# Shaping a nanobody against an archaeal four helix bundle protein

The target was a four helix bundle protein from Archaea: MNENYKIKVAENFMNFMYTLTERVQKRYSQTCAEITESEKLGVPKNLGLLEKKTHQIETLVFLNKSLNKLNKCILGY

The starting nanobody, numbered sequentially along its chain, was: QVQLVESGGGSVQAGGSLRLSCAASGNTGSVDAYGWFRQGPGKEREGVASIFTFVGFTYYTDSVKGRFTISQDNAKNTIYLQMNSLKPEDTAMYFCAGDGGVDDDGDPFGNYDYWGRGTQVTVSS

Computed backbone of the complex, before any changes:
Amino acid sequence: MNENYKIKVAENFMNFMYTLTERVQKRYSQTCAEITESEKLGVPKNLGLLEKKTHQIETLVFLNKSLNKLNKCILGY
Amino acid sequence: QVQLVESGGGSVQAGGSLRLSCAASGNTGSVDAYGWFRQGPGKEREGVASIFTFVGFTYYTDSVKGRFTISQDNAKNTIYLQMNSLKPEDTAMYFCAGDGGVDDDGDPFGNYDYWGRGTQVTVSS
Repeated sequence: MNENYKIKVAENFMNFMYTLTERVQKRYSQTCAEITESEKLGVPKNLGLLEKKTHQIETLVFLNKSLNKLNKCILGY
Repeated sequence: QVQLVESGGGSVQAGGSLRLSCAASGNTGSVDAYGWFRQGPGKEREGVASIFTFVGFTYYTDSVKGRFTISQDNAKNTIYLQMNSLKPEDTAMYFCAGDGGVDDDGDPFGNYDYWGRGTQVTVSS
């Protein structure tokens, strides 16, 4: 596989990863807002929302580390 | 190797504010997250705030939400912790840390590889 092709494939995947990141960040903000509103209204803690928040954080950490690896691959770090 | 040097600590009365700075140097391009941690008298070190450099995600421990803000100035390779509405419970040695690893455990306060020497923050009643 020549070097120009490998760079193009990595950049396309990196752009895809940034798109997923934006989606998860929006969902995380919505989940945090739902938790805050439930606390404001005095509704009992929703364990499903708390698990969802945890999974979203885990996903964002994974995407961040994956983007770091891809950036090093493309830029030659 | 990444070197981290904290500054901005000091003594302040409850309700006051401080801004901590962390100057990063060395191979900073390898760092994918910076964090502030603290250790109070007789307590274990705990995570306070983190910022993930590639996605811009910030995370805070519950006890500081709405009062503390982590931020980054890439041009200066400096990470800040703005601490508002300080309480005596915030009294601690504050450490800047950097994550250069490829760990994917999903913990925003996971294993950080690089550590500063710390700066003391004392909040009096």

All structures and effects on binding below were estimates from a structure prediction model, not measurements.

## The loops around target N64 and K65

Round 1 introduced D32W and G100E into the starting design. Binder D32, in CDR1, formed a salt bridge with target K65, made a backbone hydrogen bond with N64 and rested against N68, while G100, in CDR3, only grazed target K72. The mutations compromised predicted affinity and were dropped. The variant could not be placed reliably on the target. Losing the salt bridge may have contributed, but the two effects could not be separated.

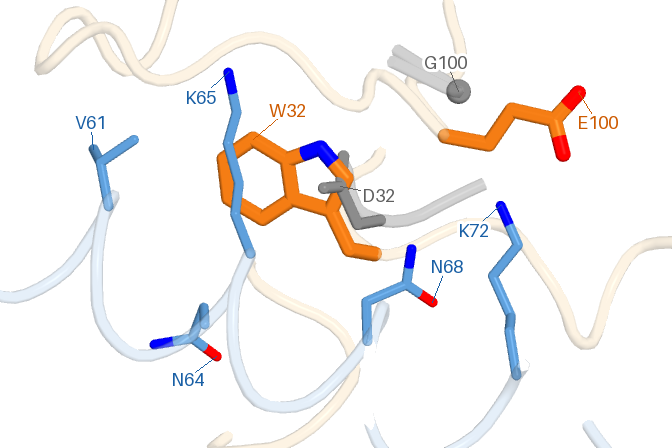
D32W and G100E are shown with old side chains in gray, new ones in orange, and target V61, N64, K65, N68 and K72 in blue. Here and below, any dashes link polar atoms that lie close in one sampled model; some don't hold up in repeat predictions, and the text doesn't count them.

Round 2 combined F52Q and G106A. Binder F52, in CDR2, lay against target V61 and N64, and G106, in CDR3, skimmed target I57, E58 and V61. Predicted affinity stood above that of the starting design, and the variant became the current lead. Q52 hydrogen-bonded to target N64, and A106 met target E58. Binder D104 also gained a salt bridge with target K69, and binder P108 reached target V61. An amide offers hydrogen bonds that a phenyl ring cannot, and alanine adds surface to glycine, so either mutation could have helped.

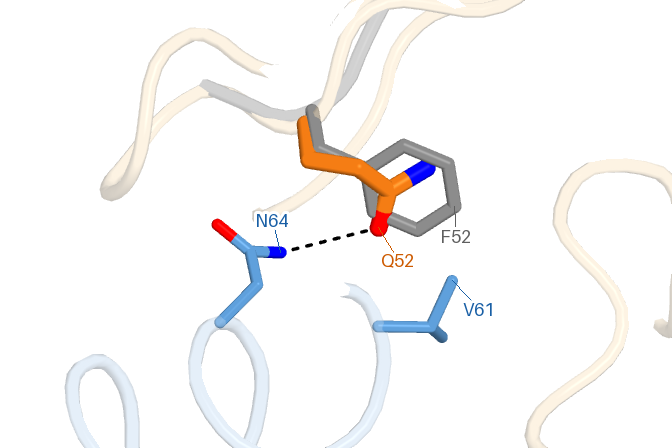
F52Q is shown beside target V61 and N64.

Round 3 tested G100A, at a glycine on the fringe of target N68 and K72. With alanine in place, the binder was predicted to bind about as before, and the mutation was not kept. A100 remained just as peripheral, suggesting that a methyl group added little. The salt bridge from binder D32 to target K65 disappeared without evident cost.

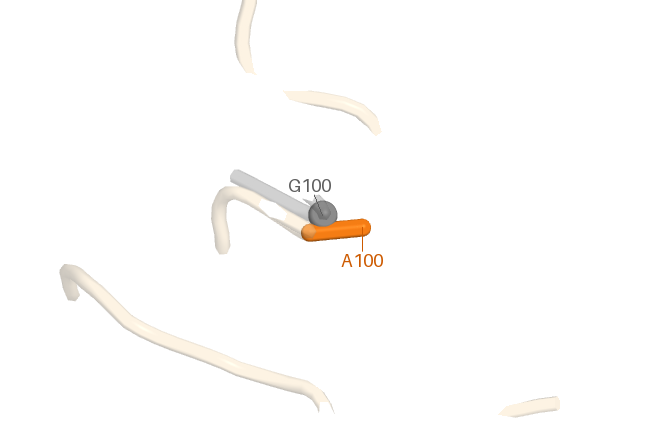
G100A is shown, with no target residue near enough to draw.

Round 4 made F54H and Y59F in CDR2. Binder F54 covered target L67, N68 and N71 and had a backbone hydrogen bond with N64, while binder Y59 leaned on target I57. The pair worsened predicted binding greatly and was discarded. H54 gained a hydrogen bond to target N68 but lost N71, F59 added target V61, and binder F57 shifted from target I57 to Q25. A more polar ring beside target L67, or the disturbed packing of F57, may have been responsible.

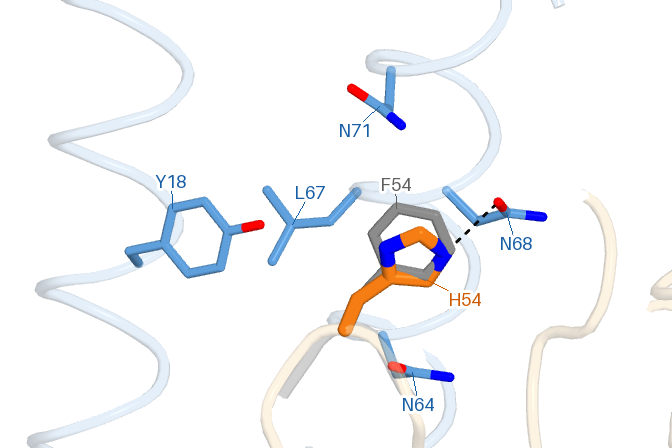
F54H is shown among target Y18, N64, L67, N68 and N71.

Round 5 examined D105G, at a CDR3 aspartate that only brushed target V61 and K65. When it was introduced into the current lead, modelled binding was essentially unchanged, and D105 was retained. The glycine made the same faint contacts, so this side chain probably contributed little.

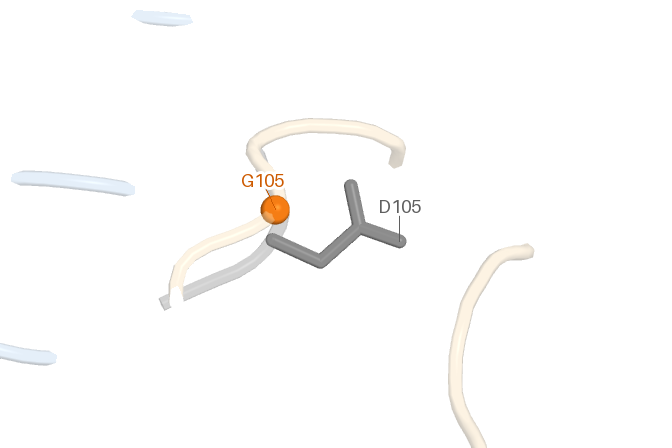
D105G is shown, with no target residue within drawing distance.

## The hydrophobic patch and its polar neighbors

Round 6 made F57A in CDR2, where the binder's ring nestled against target Y28, I57 and L60. The mutation severely compromised predicted affinity and was rejected. No dependable binding arrangement emerged. A methyl group presumably could not span three hydrophobic side chains as the ring had.

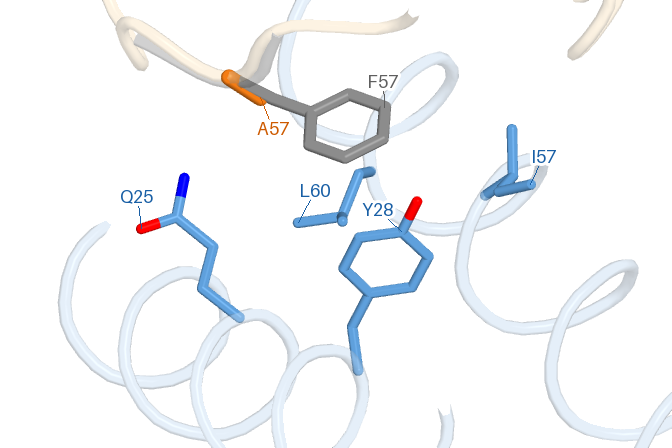
The F57A variant is laid onto the earlier design's pose beside target Q25, Y28, I57 and L60.

Round 7 paired V55R with D103E. Binder V55, in CDR2, touched target T21 and N64 and made backbone hydrogen bonds with Q25 and N64. D103, in CDR3, scarcely reached target K65. Computed affinity stood far below that of the current lead, which was kept. The variant's position on the target was uncertain. A long, charged arginine may not have fitted the space held by valine, although D103E could have shared the blame.

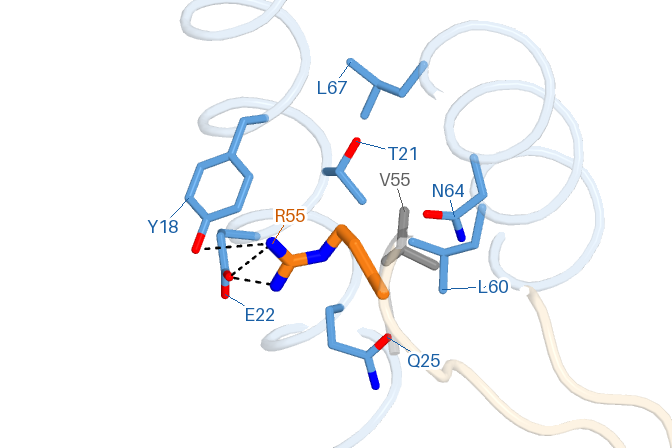
V55R is shown with target Y18, T21, E22, Q25, L60, N64 and L67.

Round 8 combined D32Y and D103L. Binder D32 bridged to target K65 and had hydrogen bonds with N64 and N68, while binder D103 remained at the edge of target K65. With both mutations, the binder was expected to bind more loosely, and neither was kept. Y32 lay across target K65, N68 and K69 but lacked the salt bridge and the N68 hydrogen bond, and L103 stayed marginal. The added packing apparently did not replace the polar interactions.

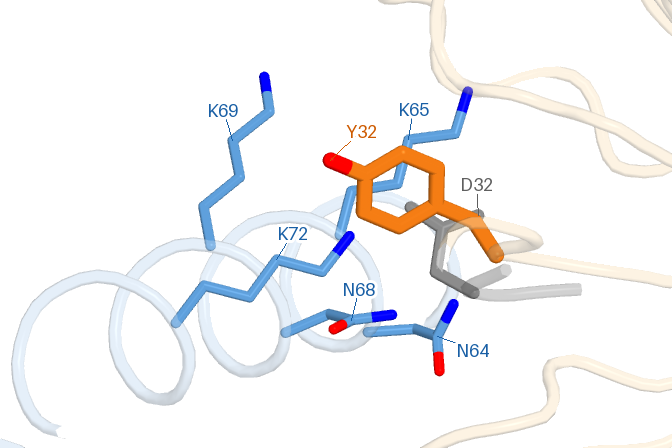
D32Y is shown beside target N64, K65, N68, K69 and K72.

Round 9 considered Q52S, at the glutamine that touched and hydrogen-bonded to target N64. This worsened predicted binding, so Q52 stayed. Serine still touched N64 but made no hydrogen bond, probably because it was too short. As a single mutation, it gave direct support for glutamine over a smaller polar residue.

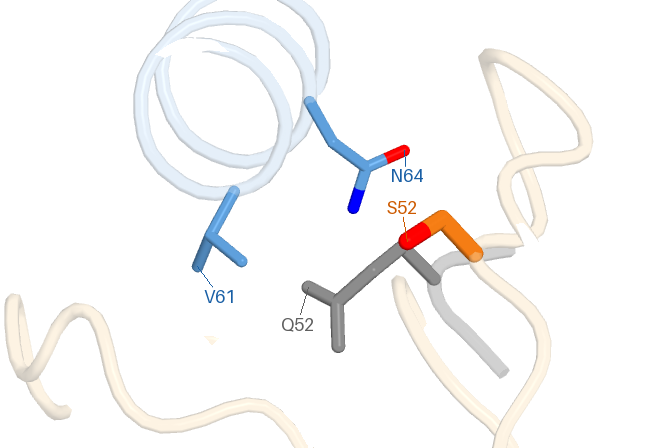
Q52S is shown next to target V61 and N64.

Round 10 made F57L and G100Y. Binder F57 spanned target Y28, I57 and L60, and G100 hardly met target N68 and K72. When the pair entered the current lead, modelled binding weakened, and both were set aside. Y100 gained packing against target K72 and backbone hydrogen bonds with N68 and K72. However, binder L57 and Y59 both lacked contact with target I57, and Q52 lost its hydrogen bond. Gains at the rim seemingly did not repay losses at the center.

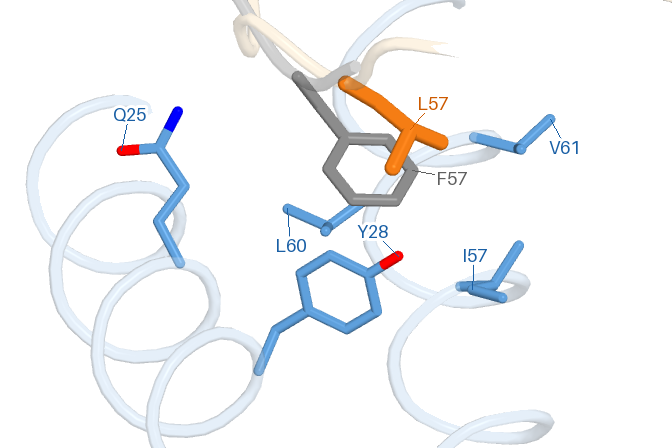
F57L is shown with target Q25, Y28, I57, L60 and V61.

Round 11 joined Q52Y with D99N. Binder Q52 hydrogen-bonded to target N64, and D99, in CDR3, formed a salt bridge with target K65. The mutations reduced predicted affinity and were dropped. Y52 sat against target V61 and N64 without a hydrogen bond, N99 made no lasting contact, and binder D104 lost its bridge to target K69. These polar losses plausibly explained the result, though neither mutation was isolated.

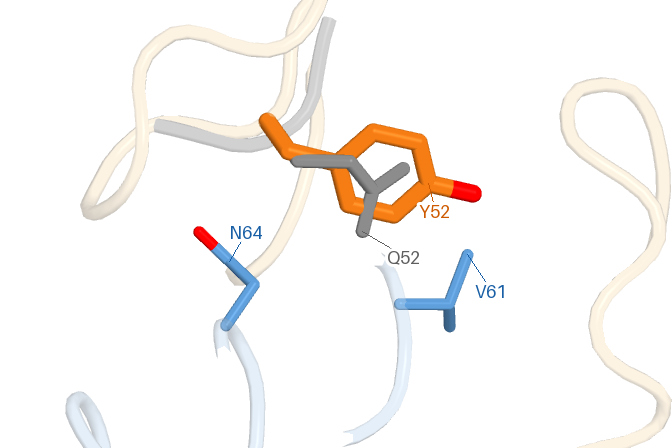
Q52Y is shown beside target V61 and N64.

## The flanks near target Y18 and E58

Round 12 introduced G29R and F54P. Binder G29, in CDR1, grazed target N68, while F54 covered target L67, N68 and N71 and made a backbone hydrogen bond with N64. Predicted affinity stood above that of the current lead, and both mutations were carried forward. R29 had no consistent partner, and P54 exchanged the ring's contacts for one with target Y18. Binder T53 gained a backbone hydrogen bond with target N68, and binder Q52 and A106 reached target V61. Proline restricts the backbone and may have seated CDR2 more favorably, but a contribution from R29 could not be excluded.

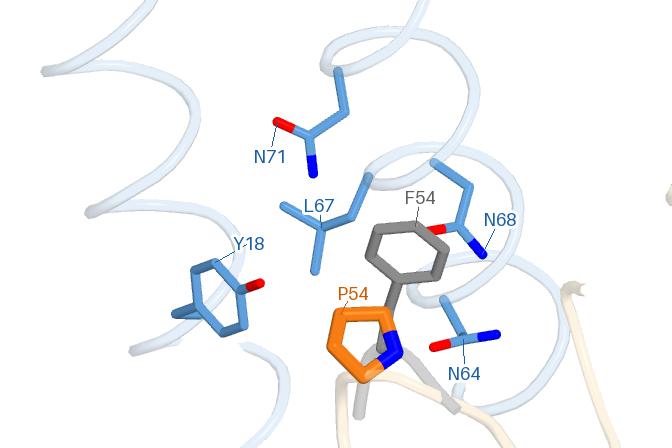
F54P is shown among target Y18, N64, L67, N68 and N71.

Round 13 paired F57L with D107R. Binder F57 still lay on target Y28, I57 and L60, whereas D107, in CDR3, had no stable target contact. Once mutated, the binder was predicted to bind far more loosely, and the current lead stayed. L57 kept all three partners and R107 found none, but binder A106 lost target E58 and binder P108 lost target I57. Leucine may have filled the patch less well, or the charge reversal may have shifted CDR3. The contacts did not fully explain so large a drop.

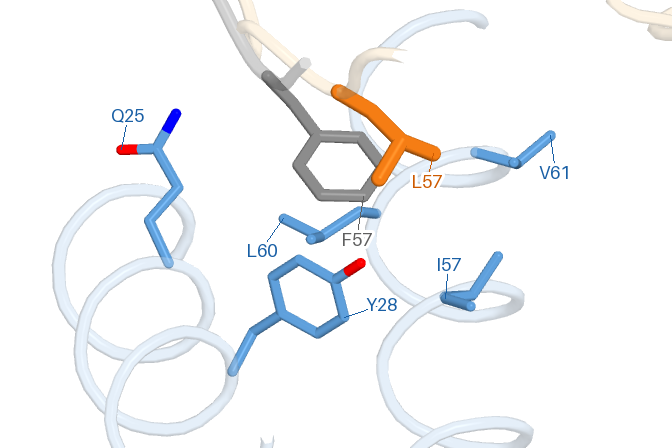
F57L is shown against target Q25, Y28, I57, L60 and V61.

Round 14 considered A106L, at the CDR3 alanine resting on target E58 and V61. It improved predicted binding, and the variant became the current lead. L106 kept both contacts and extended to target F62. The longer nonpolar side chain probably buried hydrophobic surface that alanine could not reach.

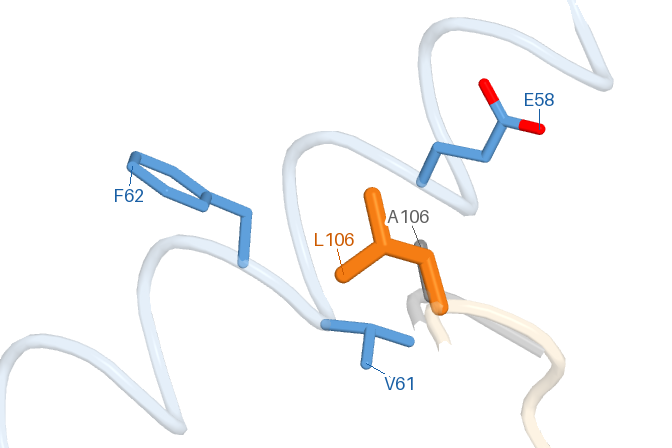
A106L is shown with target E58, V61 and F62.

## CDR2 and CDR1 along the target helices

Round 15 tested T58Q, at a CDR2 threonine in slight contact with target Y28. When it was introduced, computed binding was essentially unchanged, and T58 was kept. Glutamine engaged Y28 no further, suggesting that this position lay outside the working interface.

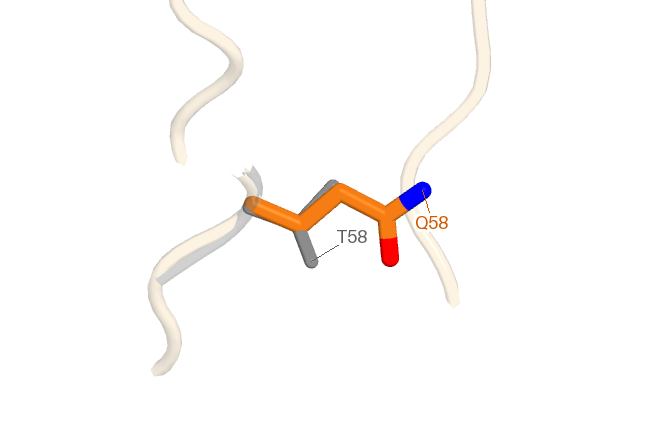
T58Q is shown, with no target residue close enough to include.

Round 16 combined P54I and F57G. Binder P54 touched target Y18, and F57 covered target Y28, I57 and L60. The mutations compromised predicted affinity and were rejected. I54 contacted target Y18, N64, L67 and N68, but G57 merely brushed target Q25, and binder T53 lost its backbone hydrogen bonds with target N64 and N68. Removing the ring was a likely cause, given F57A, although losing proline may also have loosened the loop.

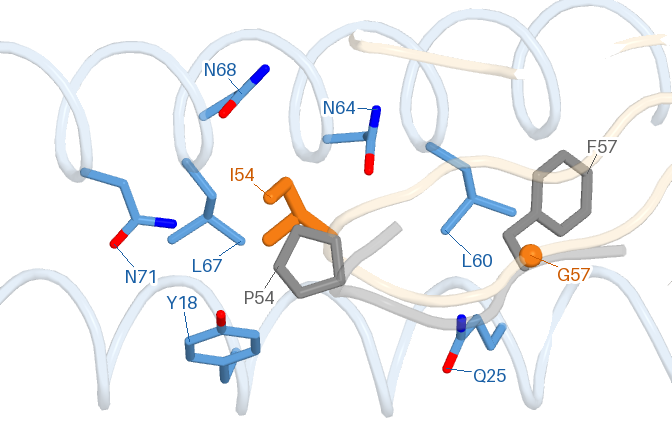
P54I and F57G are shown with target Y18, Q25, L60, N64, L67, N68 and N71.

Round 17 made D32Y alone. Binder D32 held its salt bridge with target K65, a hydrogen bond with N68 and a backbone hydrogen bond with N64. Predicted affinity stood far below that of the current lead, so aspartate remained. Y32 pressed against target K65 and N68 but kept only the backbone bond, and binder Q52 lost its hydrogen bond to target N64 and its contact with V61. A bulky, neutral ring appeared to disrupt both the local polar interactions and those of a neighboring loop.

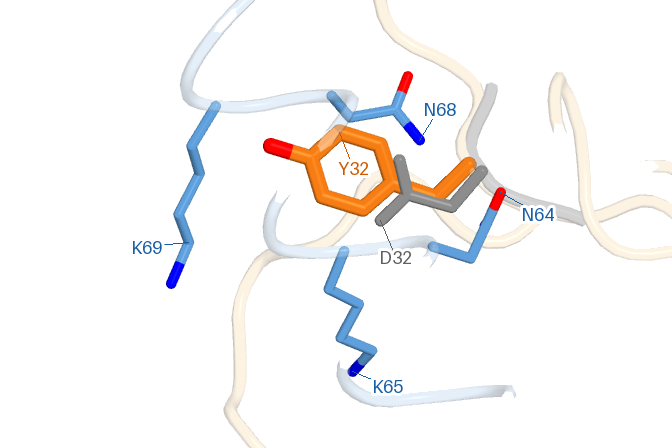
D32Y is shown next to target N64, K65, N68 and K69.

## The whole interface

The best design came from round 14 and carried G29R, F52Q, F54P and G106L relative to the start: QVQLVESGGGSVQAGGSLRLSCAASGNTRSVDAYGWFRQGPGKEREGVASIQTPVGFTYYTDSVKGRFTISQDNAKNTIYLQMNSLKPEDTAMYFCAGDGGVDDDLDPFGNYDYWGRGTQVTVSS

It was predicted to bind far better than the starting nanobody, and its interface was modelled with confidence. In this complex, binder R29 rested against target Y77.

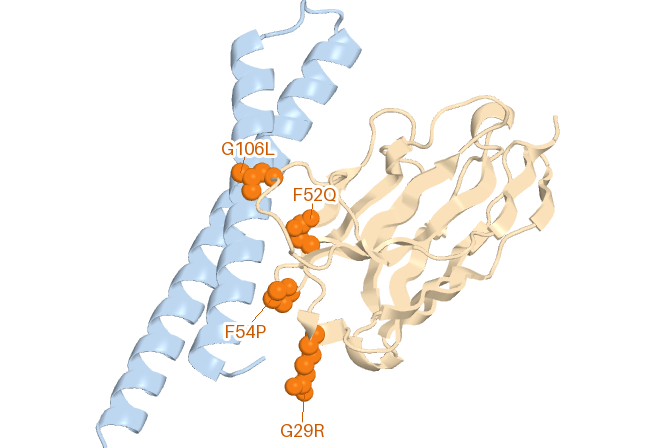
The final complex is shown with the target in pale blue, the binder in pale orange and the side chains that differ from the start as orange spheres.

The predictions favored a binder that combined hydrophobic packing with a compact polar network. For packing, they preferred phenylalanine at binder position 57, over target Y28, I57 and L60, and leucine at 106, reaching target V61 and F62. For the network, they preferred aspartate at 32, facing target K65 and N68, and glutamine at 52, long enough to hydrogen-bond to target N64. Binder P54, V55 and Y59, and the acidic D99 and D104 opposite target lysines, completed the favored arrangement, although none was tested alone.

The predictions argued against shrinking binder F57, shortening Q52 or placing a large aromatic residue at 32. Histidine at 54, arginine at 55 and arginine at 107 appeared only in paired mutations with much poorer predicted binding, and so warranted caution. Modest changes at the peripheral binder positions 58, 100 and 105 offered no predicted gain.